# Mutating a minibinder against ribosomal protein S8

The surface this binder covers on ribosomal protein S8 from Cafeteria roenbergensis takes in the target's N-terminus, one face of a helix, and a neighbouring patch of strands and loops. The binder, 75 residues long, lays two helices across it. All structures and binding outcomes described here come from computation, and none has been measured.

Target sequence: MILLNHLITVIKLAKKSGNKNIFIGIKSSFLCYDFLRILLRQGFIKNFREIKQKRKEGYVIEFRFDERGNNIIKNIQFVASNQVFSTVKISALWKKEKGQGLFILLTPQGLLTDIEARNSNVGGKLVSIIV

Starting binder: MFSLKKIRQIVKEFIEEKDFNDLLILLIIFKFVNPKKYLEALRIMKEEIEKYGKDEKSKKFLEYLKEKLKEAENQ

A model of the two together, with the target as the first chain:
Amino acid sequence: MILLNHLITVIKLAKKSGNKNIFIGIKSSFLCYDFLRILLRQGFIKNFREIKQKRKEGYVIEFRFDERGNNIIKNIQFVASNQVFSTVKISALWKKEKGQGLFILLTPQGLLTDIEARNSNVGGKLVSIIV
Amino acid sequence: MFSLKKIRQIVKEFIEEKDFNDLLILLIIFKFVNPKKYLEALRIMKEEIEKYGKDEKSKKFLEYLKEKLKEAENQ
Repeated sequence: MILLNHLITVIKLAKKSGNKNIFIGIKSSFLCYDFLRILLRQGFIKNFREIKQKRKEGYVIEFRFDERGNNIIKNIQFVASNQVFSTVKISALWKKEKGQGLFILLTPQGLLTDIEARNSNVGGKLVSIIV
Repeated sequence: MFSLKKIRQIVKEFIEEKDFNDLLILLIIFKFVNPKKYLEALRIMKEEIEKYGKDEKSKKFLEYLKEKLKEAENQ
């Protein structure tokens, strides 16, 4: 997940700047696209677009801001642990509480949120935490 | 609805990145989380490595997959 780790790292740094938009110059990536779709449907970003031009490949991300002008993404991290969680351990993860965070897992069904994984009764590897 | 199309795309990405650690993790995920599809995941991974994995590390990982397929098919 090298490209996804790079995407998350750039988002983590870019959210601190207060810029409305960023461009992330990375190779076309199924995981990056699927991850950004999750952020969009969960309301952490306003929009994104993939650019597949010959000499400009990457993603344009439009951030979402709260009423105070702060980025909706308070923190985002890539999880380097190789730990695989069962459905039961996902529920325990919620109770130990990384707060109101969104957990994203790699599962046999691809990238799922913690809620989606629970609803599908599947476990997986924790990939990212977004607060 | 379960679909292996996403898994094939993810496997292709890991092979292109030479991310063999995450290929192993994906197999562990299938073995523990969806064992019914473990054999199919091994076959998909073998197919994608044969197609896109031209370097020596990919060829070594392909030999590992062949051994795991043999073990899984003998169960």

At the start, the binder's first helix runs along target Ser29, Phe30 and Leu31 toward Met1, while its second lies over target Pro108 and Lys125. Each design adds mutations to the working design, the best so far, and is compared with it.

## Design 1: F2Y+K6R

Binder Phe2, in a loop, only grazes target Pro108 and Gln109. Lys6, in the first helix, rests on target Phe30 and forms a salt bridge with Asp34. The pair is predicted to be deleterious. Tyr2 reaches target Gln109 and Leu112, while Arg6 keeps the salt bridge but leaves Phe30. That lost packing may matter, though the mutations cannot be judged separately.

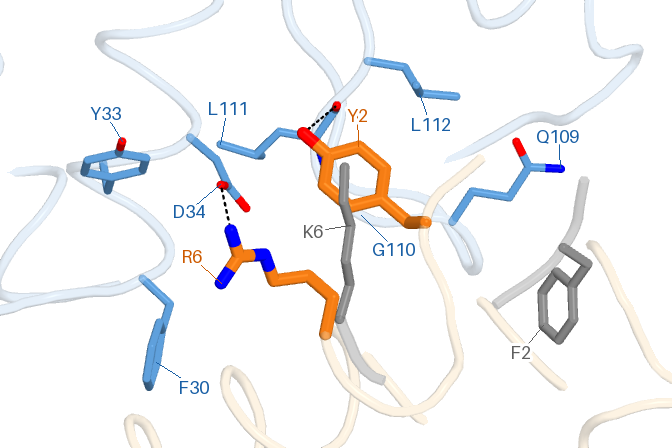
Close-up of F2Y+K6R near target Phe30, Asp34, Gln109 and Leu112, with old side chains gray, new ones orange and target residues blue. Each close-up shows one of several predicted models, with close polar atoms joined by dashes; a bond that most other predictions lack is treated as absent in the text.

## Design 2: F30W

The binder's own Phe30, in the second helix, lies against target Pro108. Tryptophan is predicted to be severely damaging, and the binder no longer has a reliable placement. Aromatic rings generally sit well on proline, so the larger indole may simply lack room.

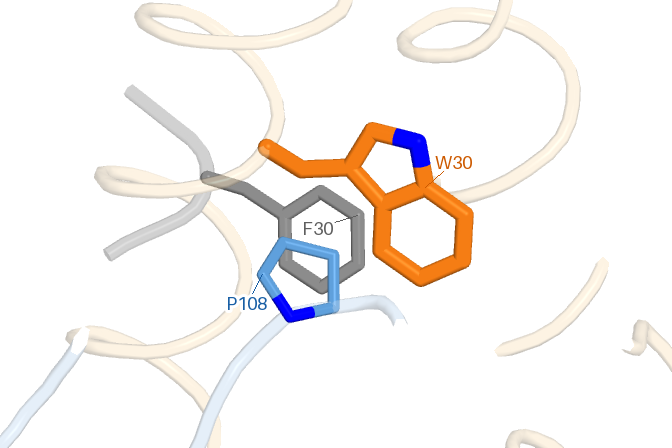
F30W beside target Pro108.

## Design 3: D22T+I29W

Both positions belong to the second helix. Binder Asp22 touches target Met1 and hydrogen bonds to its backbone, and Ile29 nestles among target Val84, Leu106, Thr107, Pro108 and Lys125. The modelled interface deteriorates sharply, leaving no trustworthy arrangement to inspect. Crowding by tryptophan and loss of the hydrogen bond are both plausible causes.

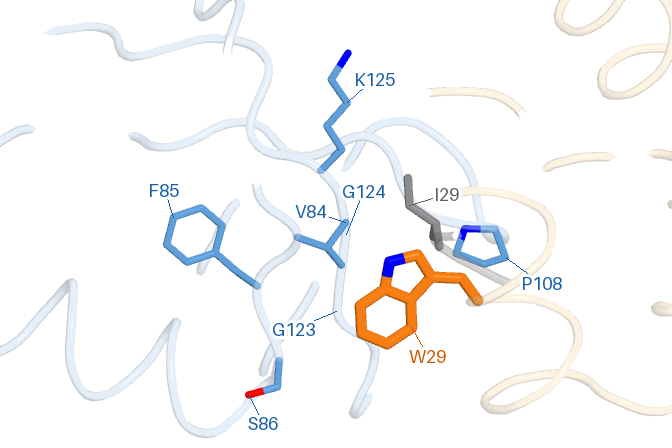
I29W among target Val84, Pro108, Gly124 and Lys125.

## Design 4: K12R+I29L

Binder Lys12, in the first helix, has no lasting contact with the target, whereas Ile29 is surrounded by the patch between target Val84 and Pro108. The combination is predicted to be neutral and is not kept. Arg12 stays clear of the target, and Leu29 meets target Val84, Pro108 and Gly124. Binder Asp22 gains a salt bridge with target Lys125, and Asn21 a hydrogen bond to Asn82, perhaps offsetting the packing leucine gives up.

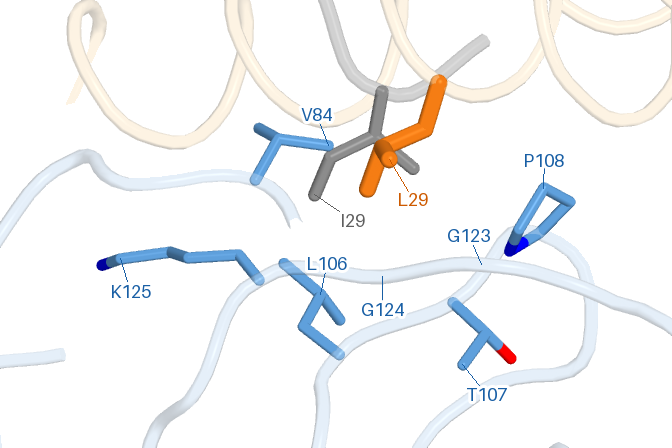
I29L with target Val84, Leu106, Pro108 and Gly124.

## Design 5: V33P

Binder Val33, at the end of the second helix, contacts target Pro108, Val122 and Gly123. With proline, the design is predicted to bind far worse, and its position on the target becomes uncertain. Proline lacks the backbone NH that a helix uses for hydrogen bonding, so it probably distorts this turn.

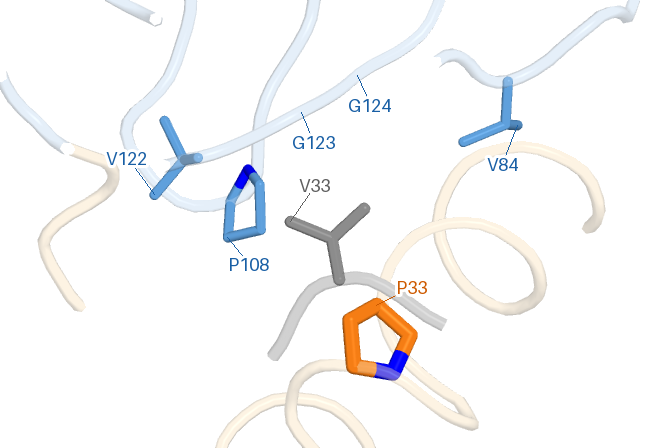
V33P, laid onto the earlier design's pose, near target Pro108, Val122 and Gly123.

## Design 6: K6R+N34M

Binder Lys6 lies on target Phe30 and pairs with Asp34, while binder Asn34, in the loop after the second helix, touches target Pro108. These mutations are predicted to be beneficial, and both enter the working design.

Arg6 stays on Phe30 and hydrogen bonds to the backbone of target Gln109, although it loses the salt bridge and approaches the like-charged Arg37. Met34 offers Pro108 a flexible, nonpolar partner, which should suit the ring better than an amide. Binder Glu17 also trades its contacts with target Ile2 for a salt bridge with Lys27. Neither mutation can take the credit alone.

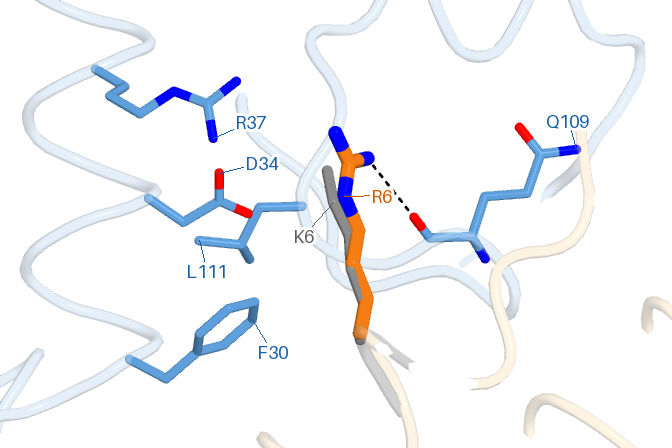
K6R near target Phe30, Asp34, Arg37 and Gln109.

## Design 7: D22T

In the working design, binder Asp22 hydrogen bonds to the backbone of target Met1. Threonine is predicted to be strongly deleterious. It touches Met1 without making that bond, and neighbouring contacts rearrange, with binder Glu17 letting go of target Lys27. This version of the interface may depend on the carboxylate to hold the target's N-terminus.

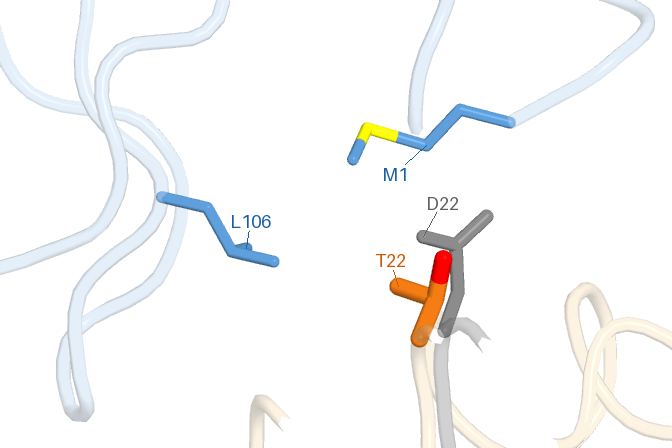
D22T beside target Met1 and Leu106.

## Design 8: M34V

Binder Met34 leans on target Pro108 from its loop. The valine variant is predicted to bind much worse. Val34 still touches Pro108, so the contacts do not explain the drop. A short, branched side chain may cover the ring less well or constrain the loop.

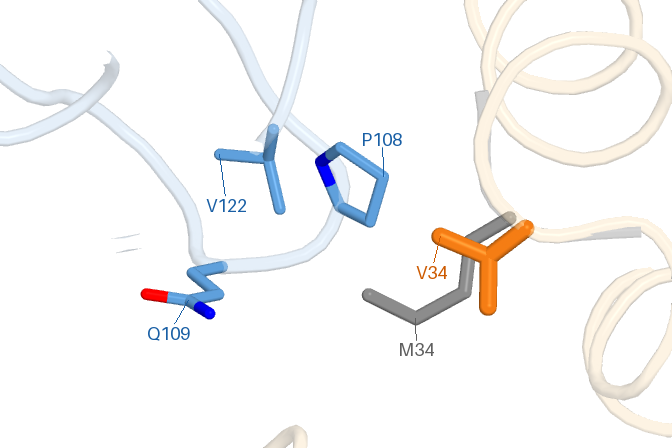
M34V near target Pro108, Gln109 and Val122.

## Design 9: R6Y+E17Q

Binder Arg6 contacts target Phe30 and the Gln109 backbone, close to Arg37. Glu17, further along the first helix, touches target Leu3 and pairs with Lys27. The mutations are predicted to be tolerated, without a gain, so the working design stands.

Tyr6 spreads over target Phe30, Asp34, Gln109 and Gly110, hydrogen bonding to Asp34 and the Leu111 backbone. Gln17 keeps Leu3 but cannot form the salt bridge. A gain at one position could be cancelling a loss at the other.

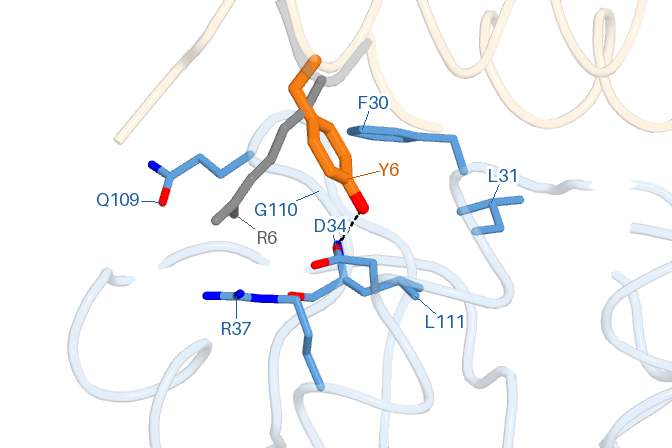
R6Y among target Phe30, Asp34, Gln109, Gly110 and Leu111.

## Design 10: E13S+F14W

Binder Glu13, in the first helix, hydrogen bonds to target Ser29 and the backbone of Phe30 and Leu31. Its neighbour Phe14 sits against target Met1 and Leu31. The modelled interface deteriorates greatly, and no dependable binding geometry emerges. Serine may be too short to maintain the hydrogen bonds, tryptophan may be too bulky, or both.

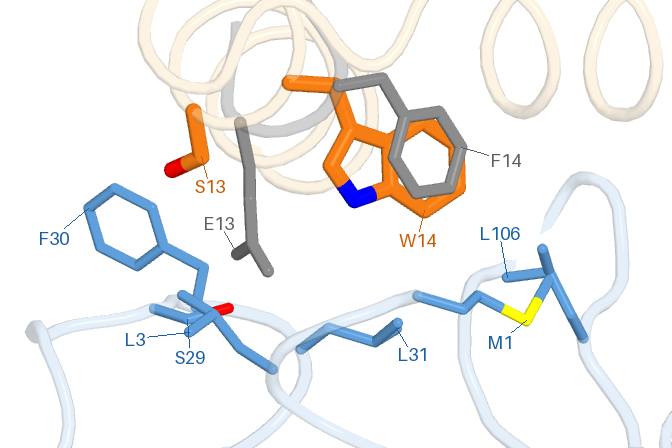
E13S+F14W near target Met1, Ser29, Phe30 and Leu31.

## Design 11: N21T+I29L

Binder Asn21, in the second helix, only brushes target Asn82, while Ile29 contacts target Val84, Leu106, Thr107, Pro108 and Lys125. This design is predicted to bind worse. Thr21 remains marginal, Leu29 touches just Pro108 and Gly124, and binder Glu17 shifts from target Leu3 and Lys27 to Met1. The polar gains that accompanied leucine in design 4 do not appear, which may leave its reduced packing uncompensated.

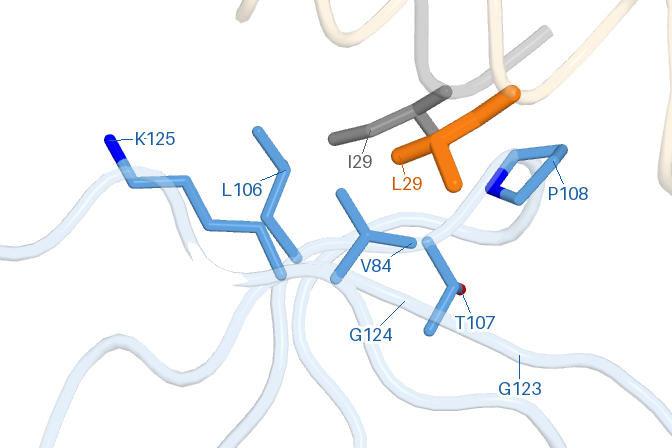
I29L beside target Val84, Pro108, Gly124 and Lys125.

## Design 12: I7S+F30H

Binder Ile7, in the first helix, and binder Phe30, in the second, both press against target Pro108. Replacing them is predicted to be highly damaging, and the binder cannot be placed with confidence. Both substitutes are smaller and more polar, so they probably strip nonpolar cover from the proline and may loosen the binder's own core.

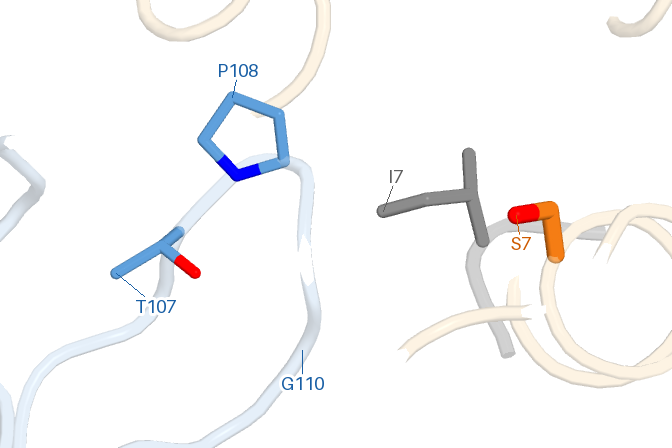
I7S near target Thr107, Pro108 and Gly110.

## Design 13: V33Y

Binder Val33 caps the second helix's contact with target Pro108, Val122 and Gly123. Tyrosine is predicted to be advantageous and joins the working design.

Tyr33 gives up Pro108, keeps Val122 and Gly123, and extends to target Ser86 and Thr87. The ring probably helps by covering surface beyond valine's reach, while remaining compatible with a helix. Elsewhere, binder Phe14 gains target Leu106, and Glu17 moves from Leu3 and Lys27 to Met1.

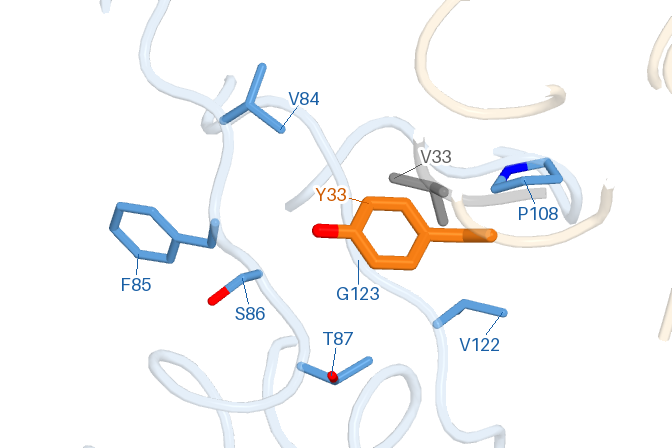
V33Y among target Ser86, Thr87, Pro108, Val122 and Gly123.

## Design 14: E13Q+E16Y

Binder Glu13 hydrogen bonds to target Ser29 and the Phe30 and Leu31 backbone, while Glu16, a turn away, makes no persistent target contact. Together the mutations are predicted to be deleterious. Tyr16 finds target Lys27, but Gln13 merely touches Ser29, with its hydrogen bonds gone. Backbone NH groups at the start of a helix favor a carboxylate, so the neutral amide is the likelier cause.

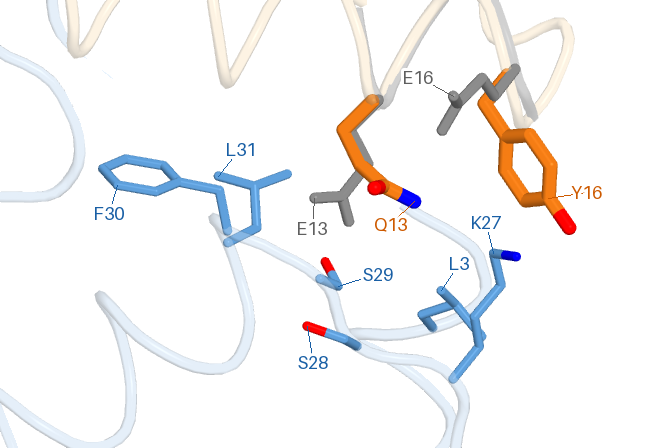
E13Q+E16Y near target Lys27, Ser29, Phe30 and Leu31.

## Design 15: Q9L+D22T

Binder Gln9, in the first helix, lies against target Phe30. Asp22 now touches target Met1 and forms a salt bridge with Lys125. The predicted effect is neutral, and neither mutation is retained.

Leu9 stays on Phe30, and Thr22 keeps Met1 but loses the salt bridge. Binder Leu26 and Ile29 gain packing with target Leu106 and Val84, respectively. The contrast with design 7 may reflect compensation by Leu9, or the fact that Asp22 no longer has a Met1 hydrogen bond to lose.

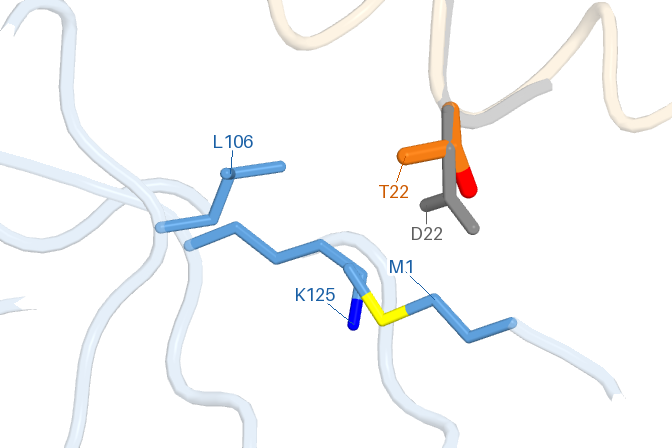
D22T with target Met1, Leu106 and Lys125.

## Design 16: E13D

Binder Glu13 holds its hydrogen bonds to target Ser29 and the backbone of Phe30 and Leu31. Aspartate is predicted to be tolerated but no better, leaving the working design unchanged. Asp13 preserves those bonds, with its packing shifted from Leu31 to Phe30. Set beside design 14, this suggests that the carboxylate matters more than side-chain length.

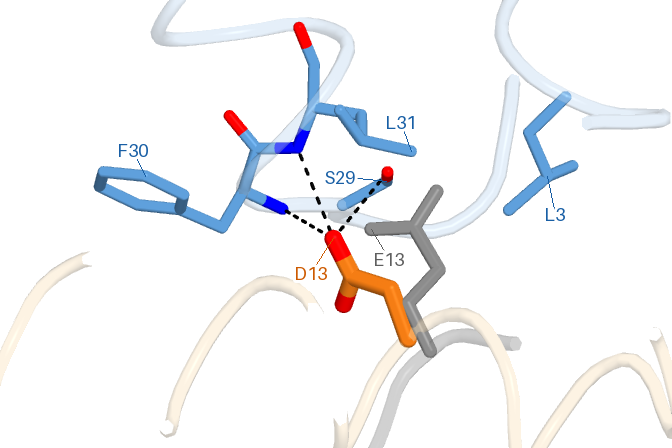
E13D beside target Ser29, Phe30 and Leu31.

## Design 17: E13D+I29L

Binder Glu13 is bonded to the target's Ser29 to Leu31 segment, and Ile29 now contacts target Thr107, Pro108, Gly124 and Lys125. The modelled interface improves, and both mutations are kept.

Asp13 retains the hydrogen bonds, Leu29 rests on Pro108 and Gly124, and binder Ile7 slides from target Pro108 to Gln109. Since E13D alone is predicted to be neutral, leucine appears to make the difference in this background. Its contacts match those in design 11 and do not explain the gain, which may depend on Asp13 or Tyr33.

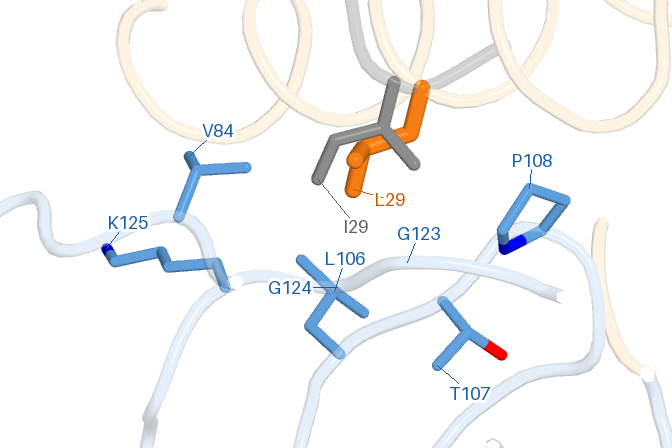
I29L near target Thr107, Pro108, Gly124 and Lys125.

## What this target wants from a binder

Design 17 is the best overall, carrying K6R+E13D+I29L+V33Y+N34M. It is predicted to bind far better than the starting binder, with a confidently modelled interface.

Final binder: MFSLKRIRQIVKDFIEEKDFNDLLILLILFKFYMPKKYLEALRIMKEEIEKYGKDEKSKKFLEYLKEKLKEAENQ

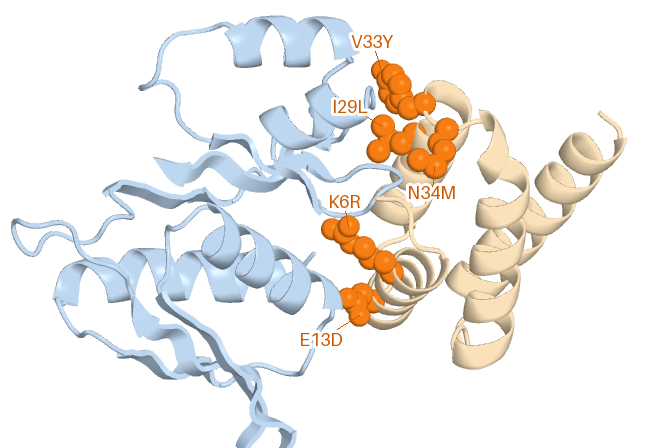
The whole final complex, with the target pale blue, the binder pale orange and side chains that differ from the start shown as orange spheres.

Along the first helix, the predictions favor a carboxylate at binder position 13, facing target Ser29 and the backbone of Phe30 and Leu31. Binder Ile10 and Phe14 supply nonpolar packing beside it. Position 6 appears to suit a long side chain that both lies on target Phe30 and forms polar bonds, as the final Arg6 does with target Asp34 and the Gln109 and Leu111 backbone.

Around target Pro108, the predictions favor nonpolar side chains of the proper shape: leucine or isoleucine at binder position 29, depending on context, phenylalanine at 30 and methionine at 34. Tyrosine at 33 extends the interface toward target Thr87. Near target Met1 and Lys125, aspartate is the safer choice at binder position 22.

The predictions disfavor tryptophan at binder position 30, proline at 33 and valine at 34. With less certainty, because they appear only in pairs, they also argue against tryptophan at 14 or 29, polar replacements at 7 and 30, and removing the charge at 13.